Designing a minibinder against a DUF2787 domain-containing protein

The target is a DUF2787 domain-containing protein from Gammaproteobacteria.

Target sequence: MSLPILNNDILPLSNELQVRLCASLELCAIPEDAKRIALNFRDTQYYQTGKGPHPIEIHLARDSTACPWHIAVMASFAYPTELSTQMEVQLYFNFRHGWFYQPDIERCDLDQPEVIEPFQSWDKAFVNLLNNKGFNQLTLTVLKTLLP

Starting minibinder: MSRKYSRAEKRAEVREVLRAYKRNLSSKYPSNEQIQIAFLEAYYILDDDDDDGLDFNERAQELFEELFDLVIKGEFNSPRAKEVFEELEAAIA

This is the structural model for those sequences.
Amino acid sequence: MSLPILNNDILPLSNELQVRLCASLELCAIPEDAKRIALNFRDTQYYQTGKGPHPIEIHLARDSTACPWHIAVMASFAYPTELSTQMEVQLYFNFRHGWFYQPDIERCDLDQPEVIEPFQSWDKAFVNLLNNKGFNQLTLTVLKTLLP
Amino acid sequence: MSRKYSRAEKRAEVREVLRAYKRNLSSKYPSNEQIQIAFLEAYYILDDDDDDGLDFNERAQELFEELFDLVIKGEFNSPRAKEVFEELEAAIA
């Protein structure tokens, strides 16, 4: 039995998304001392052509190896124009600090009512991509380790 | 969700962001996504209501804000970004 990813009470994930993220995490080899990890869902063709699903990165964190994972950050990225060579953050939900960010719009608190609809739309789109094999690569990066 | 950050916490965040920046530039496949997430997190920690970021070091604050702008606009690997990074690293030693 794998450790679950806890949902949150500020912007709850849909049940489908939570289940799919837990399944994705189960496929990963997670070092025992990992404190913060990044799961990156991508279509490698998007990096080459600018067409297709936008990459999504999820940061998970835990206080100890005995604790379940909780969601620290969810973000999506896009090339801002056809000529761009670098992606920029498009949507940024920071659950650790309670922030919502979009380009050219001032950061707001994650618990503001106007964040709910964008988040639910994003959640649904992410689930649809996961269900329809929209991503051809999942990577795990260890961002922070627990000290000995 | 409003949190105050100590001067030590702010300094630690900047050091962690610079470490992530340096690690990413050394990577075979630099991840713009991870750098941007790290900088957004640090930027908003520094922009809390009770402090002016790195108020103990005005030069470091100016350098961080310039590096942040470059990173968010996808110019993290430019010659200017590398110059700013080196000056900032020295300023917060």

All structures and outcomes here are model predictions, and none has been checked by experiment.

1. What does Gln34His + Glu41Val + Ile45Ser do in the binder's second helix, where Gln34 hydrogen-bonds to target Thr141, Glu41 pairs with target Arg36 and Arg96, and Ile45 rests on target His97 and Trp99? The variant underperforms badly in silico, with no reliable docked structure. Valine cannot form those salt bridges, a plausible cause, though the swaps cannot be judged separately.

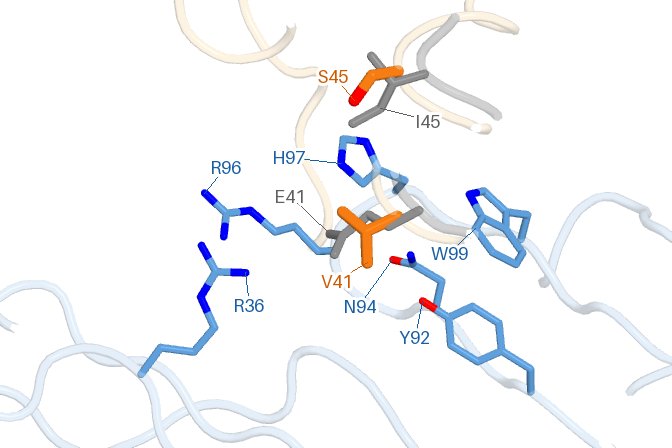
Glu41Val + Ile45Ser near target Arg36, Arg96, His97 and Trp99, with old side chains gray, new ones orange and target residues blue. Each close-up shows one of several predicted models, with close polar atoms joined by dashes; only those that persist from model to model count as bonds in the text.

2. Binder Gln36 hydrogen-bonds to the target backbone at Met87 and Val89, so how does Gln36Arg fare? It is predicted to bind worse. Arginine keeps only the Met87 bond, and its bulky tip may fit poorly here.

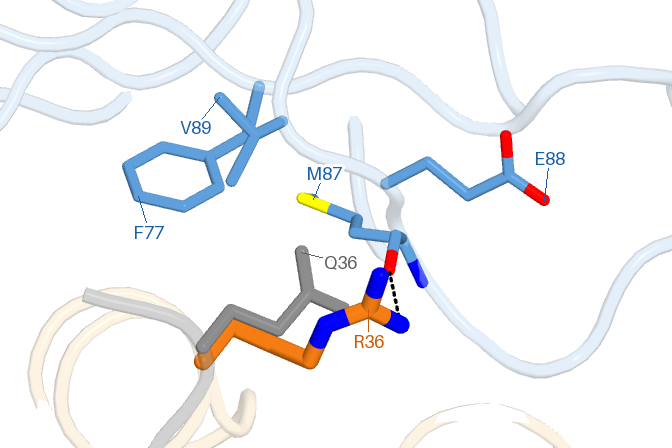
Gln36Arg beside target Phe77, Met87 and Val89.

3. What follows from Ile45Leu, at the binder residue lying against target His97 and Trp99? Predicted binding is essentially unchanged, and the baseline stays. Leucine makes no lasting target contact, suggesting that this packing contributes little.

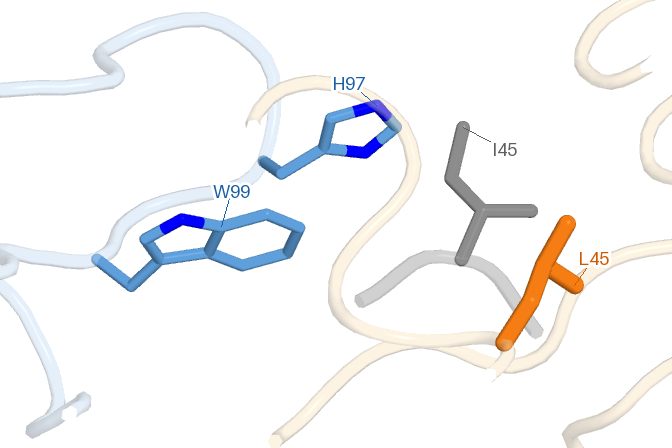
Ile45Leu beside target His97 and Trp99.

4. Binder Glu16, in the first helix, grazes target Lys144, while Leu40 nestles against target Val89, Tyr92 and Tyr101. What about Glu16Lys + Leu40Lys? The pair is expected to reduce affinity. Lys16 approaches the target's positive Arg36 and Arg96, while Lys40 keeps the tyrosines but loses Val89. Either repulsion or a charge on a hydrophobic patch could be responsible.

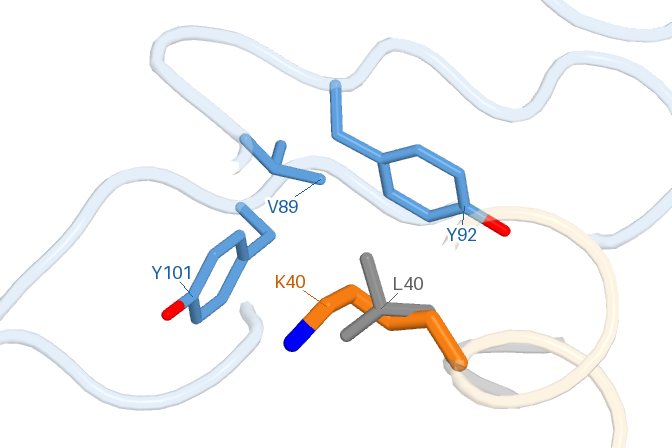
Leu40Lys against target Val89, Tyr92 and Tyr101.

5. How does Glu13Arg + Gln34Asn compare, given that binder Glu13 brushes target Arg96 and Gln34 bonds to target Thr141? The result is a predicted loss. Arg13 sets a positive charge beside Arg96, and the shorter Asn34 gives up Thr141 to lean on target Leu143. Repulsion is a likely contributor, though neither swap is isolated.

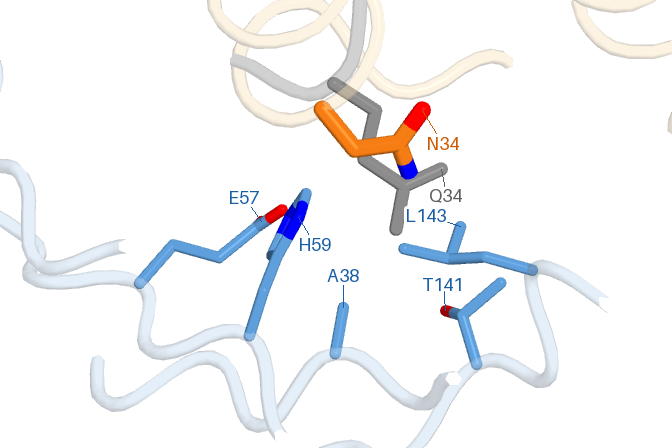
Gln34Asn near target Glu57, Thr141 and Leu143.

6. Binder Asn32 skims target Gln86 and Met87, Glu41 pairs with target Arg36 and Arg96, and Tyr44 lies on target Trp99, Tyr101 and Arg107. Where does Asn32Arg + Glu41Asp + Tyr44Asp land? It performs about level in silico, leaving the baseline in place. Arg32 remains peripheral, Asp41 keeps the Arg36 salt bridge and bonds to target Tyr92, and Asp44 pairs with Arg107. New polar contacts may offset the missing ring.

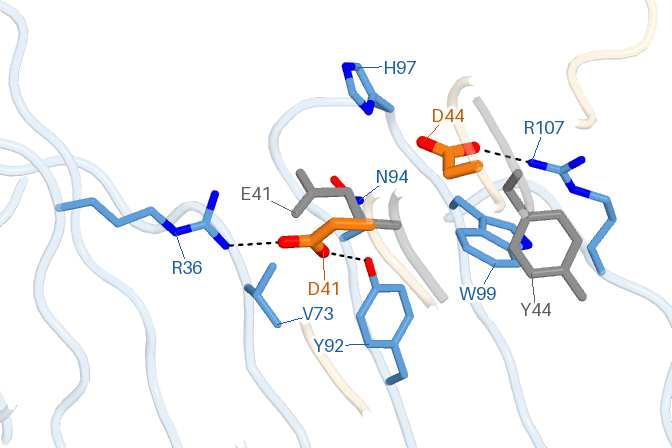
Glu41Asp + Tyr44Asp among target Arg36, Tyr92, Trp99 and Arg107.

7. What happens with Arg3Tyr + Leu40Asn + Ile72Leu, when binder Arg3 and Ile72 only graze target His97 and Glu88, respectively, and Leu40 sits on target Val89, Tyr92 and Tyr101? Predicted binding is far worse, and no dependable pose emerges. Polar asparagine on that hydrophobic patch is the leading suspect, since the other positions hardly engage the target.

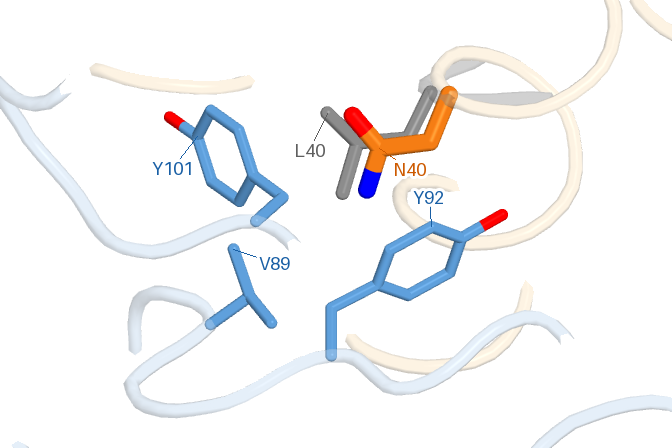
Leu40Asn, laid onto the earlier design's pose, near target Val89, Tyr92 and Tyr101.

8. Binder Tyr5 bonds to target His97, Glu33 bonds to target Tyr47 and touches Phe77, and Ile37 covers target Glu57, His59, Ala75 and Phe77. What comes of Tyr5Lys + Glu33Leu + Ile37Thr? A large predicted loss follows, with the binder's placement uncertain. Lysine may be unwelcome near target Arg96, or threonine's hydroxyl poorly accommodated, but there are no contacts from which to assign blame.

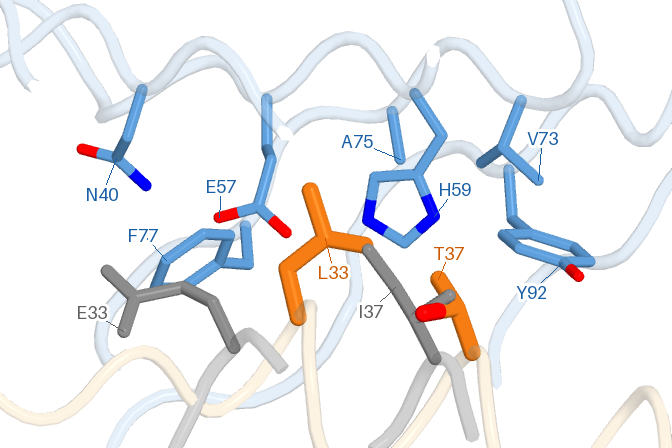
Glu33Leu + Ile37Thr near target Glu57, His59, Ala75 and Phe77.

9. How does Gln34Thr behave, replacing the binder glutamine that bonds to target Thr141? It outperforms in silico and becomes the baseline. Threonine hydrogen-bonds to target Glu57 and touches Leu143, so a compact side chain with both a hydroxyl and a methyl seems to suit this site. Binder Gln36 loses its bond to target Val89 here too, so that loss alone hardly explains variant 2.

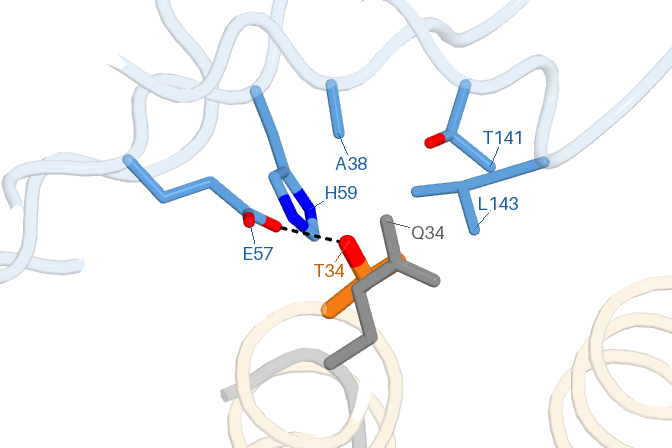
Gln34Thr near target Glu57, Thr141 and Leu143.

10. Binder Tyr5 now contacts target His97 and Trp99, and Ile37 spans target Glu57, His59, Val73, Ala75 and Phe77. What is the effect of Tyr5Phe + Ile37Ala? Together they are expected to enhance affinity, and both carry forward. Phe5 only skims His97, while Ala37's backbone bonds to target Tyr92. Binder Ala20 and Gln36 gain contact with target Leu143 and Phe77, respectively, although some packing on target Trp99 and Tyr101 goes. Less bulk at 37 may let the helix settle differently, but the credit cannot be divided.

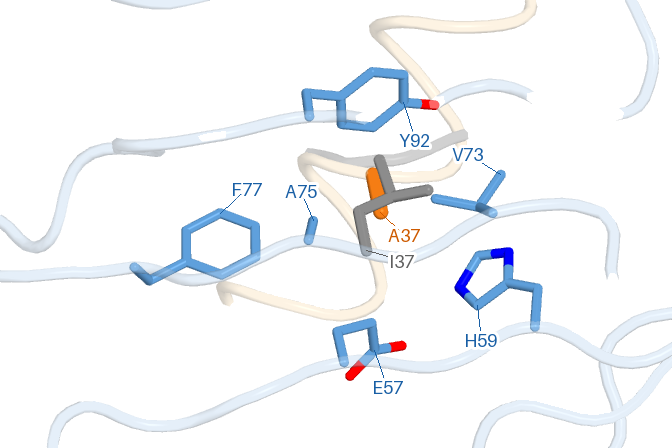
Ile37Ala near target His59, Phe77 and Tyr92.

11. What about Arg3Lys + Glu13Val + Glu16Lys, where binder Arg3 brushes target His97 through Trp99, Glu13 pairs with target Arg96, and Glu16 lies against target Lys144? This variant is predicted to bind much worse. None of the new residues holds a contact, the binder shifts, and its Ala20 and Arg23 leave target Leu143. Removing the acids that face positive target residues probably unseats the first helix.

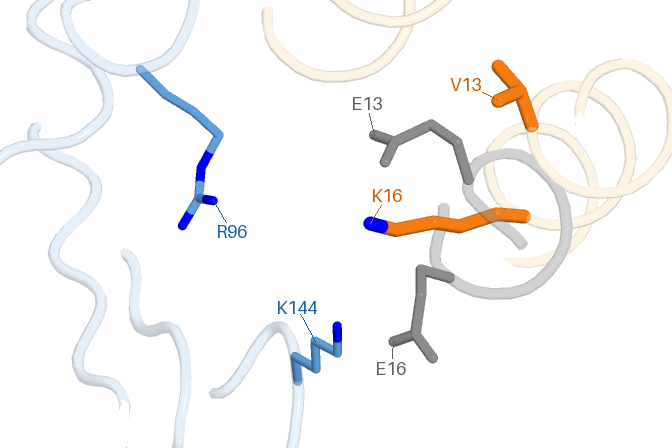
Glu13Val + Glu16Lys near target Arg96 and Lys144.

12. Binder Glu13 and Glu41 both pair with target Arg96, and Glu41 also holds target Arg36 and Asn94. How does Glu13Lys + Glu41Leu do? It underperforms severely in silico, yielding no trustworthy complex. Reversing one charge and erasing the other likely leaves those arginines without partners, consistent with variants 1, 5 and 11.

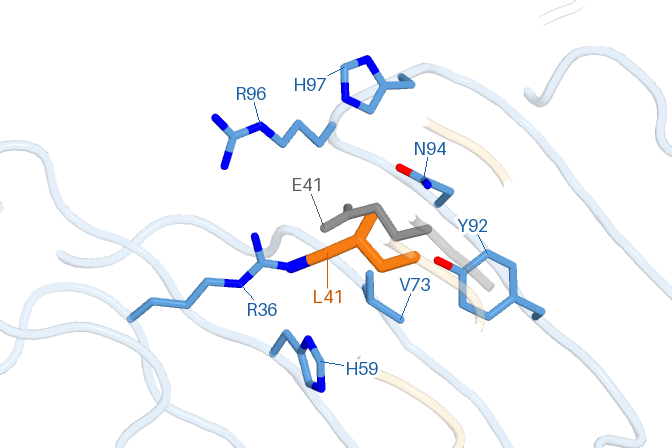
Glu41Leu near target Arg36, Asn94 and Arg96.

13. What does Thr34Tyr do where the binder's threonine bonds to target Glu57 and touches Leu143? It is expected to reduce affinity. Tyrosine keeps Leu143 but drops the Glu57 bond, and binder Arg23 loses target Val142 and Leu143. The ring may be too large to position its hydroxyl usefully.

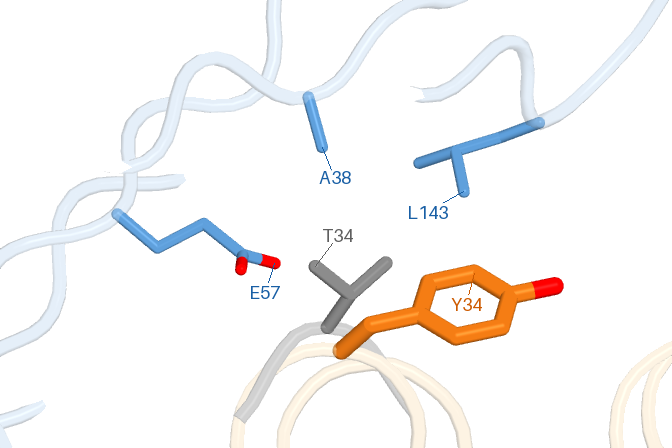
Thr34Tyr near target Ala38, Glu57 and Leu143.

14. Binder Gln36 now rests on target Phe77 and bonds to the Met87 backbone, so what comes of Gln36Lys? Predicted affinity scarcely moves, and the baseline stands. Lysine reproduces both contacts. Arginine's earlier loss, on a different baseline, may therefore reflect shape more than charge.

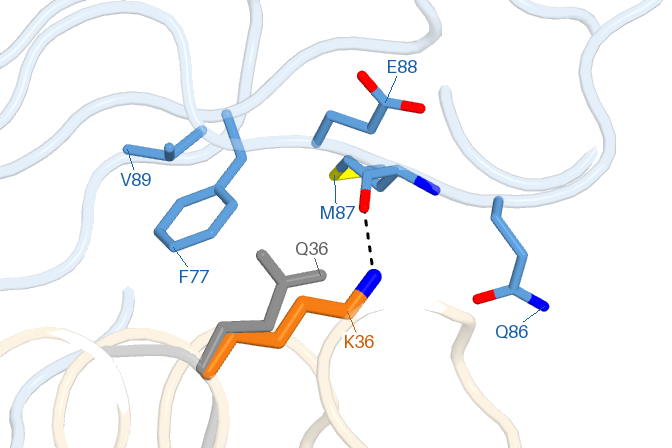
Gln36Lys beside target Phe77 and Met87.

15. Binder Glu33 bonds to target Asn40 and Tyr47 and touches Pro55 and Phe77, Gln36 holds target Phe77 and Met87, and Ala37's backbone bonds to target Tyr92. How does Glu33Ser + Gln36Phe + Ala37Met fare? The predicted loss is large, and the docking is unreliable. Serine offers little packing, phenylalanine cannot donate a side-chain hydrogen bond, and methionine adds bulk; any of these could contribute.

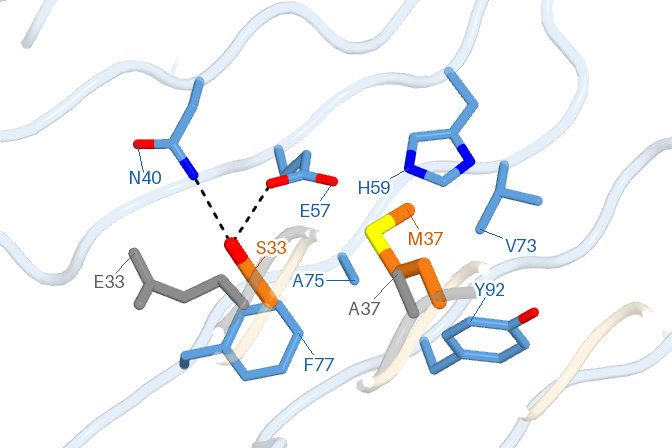
Glu33Ser + Ala37Met near target Asn40, Phe77 and Tyr92.

16. What results from Glu13Asp + Glu16Asp + Glu33Leu, with binder Glu13 paired to target Arg96, Glu16 against target Lys144, and Glu33 bonded to target Asn40 and Tyr47? It brings a predicted gain, and all three swaps are kept. Asp13 retains Arg96 and bonds to target His97, Asp16 forms a salt bridge with Lys144, and Leu33 settles against target Pro55, Glu57, Phe77 and Met87. Shorter acids and hydrophobic packing may both help. Glu33Leu also appeared in variant 8, so that loss probably reflects its companions or the older baseline.

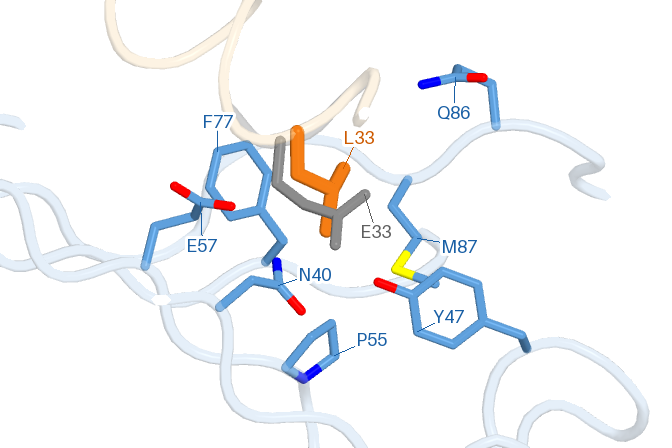
Glu33Leu among target Pro55, Glu57, Phe77 and Met87.

The best design overall is variant 16, carrying Tyr5Phe + Glu13Asp + Glu16Asp + Glu33Leu + Gln34Thr + Ile37Ala. It far outperforms the starting design in silico, with a confidently modelled interface.

Final minibinder: MSRKFSRAEKRADVRDVLRAYKRNLSSKYPSNLTIQAAFLEAYYILDDDDDDGLDFNERAQELFEELFDLVIKGEFNSPRAKEVFEELEAAIA

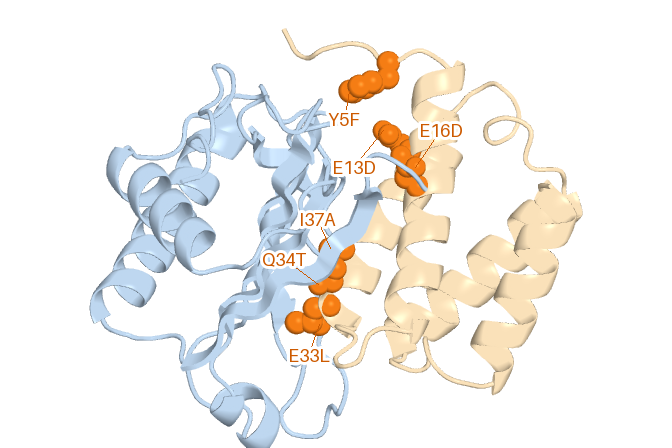
The whole final complex, with the target pale blue, the binder pale orange and side chains that differ from the start as orange spheres.

For this target, the predictions favor acids at binder positions 13, 16 and 41, facing target Arg96, Lys144 and Arg36, respectively. Along the binder's second helix, they favor leucine at 33 against target Phe77 and Met87, threonine at 34 bonding to target Glu57, a small residue at 37, and leucine at 40 against target Tyr92 and Tyr101. Only the gain from Thr34 is isolated; the other preferences are inferred from combined swaps.

Binder position 36 accepts glutamine or lysine as a donor to the target's Met87 backbone, while 44 and 45 appear more forgiving. The predictions argue against positive charge at binder 13 or 16, hydrophobic residues at 41, polar or charged ones at 40, tyrosine at 34 and arginine at 36.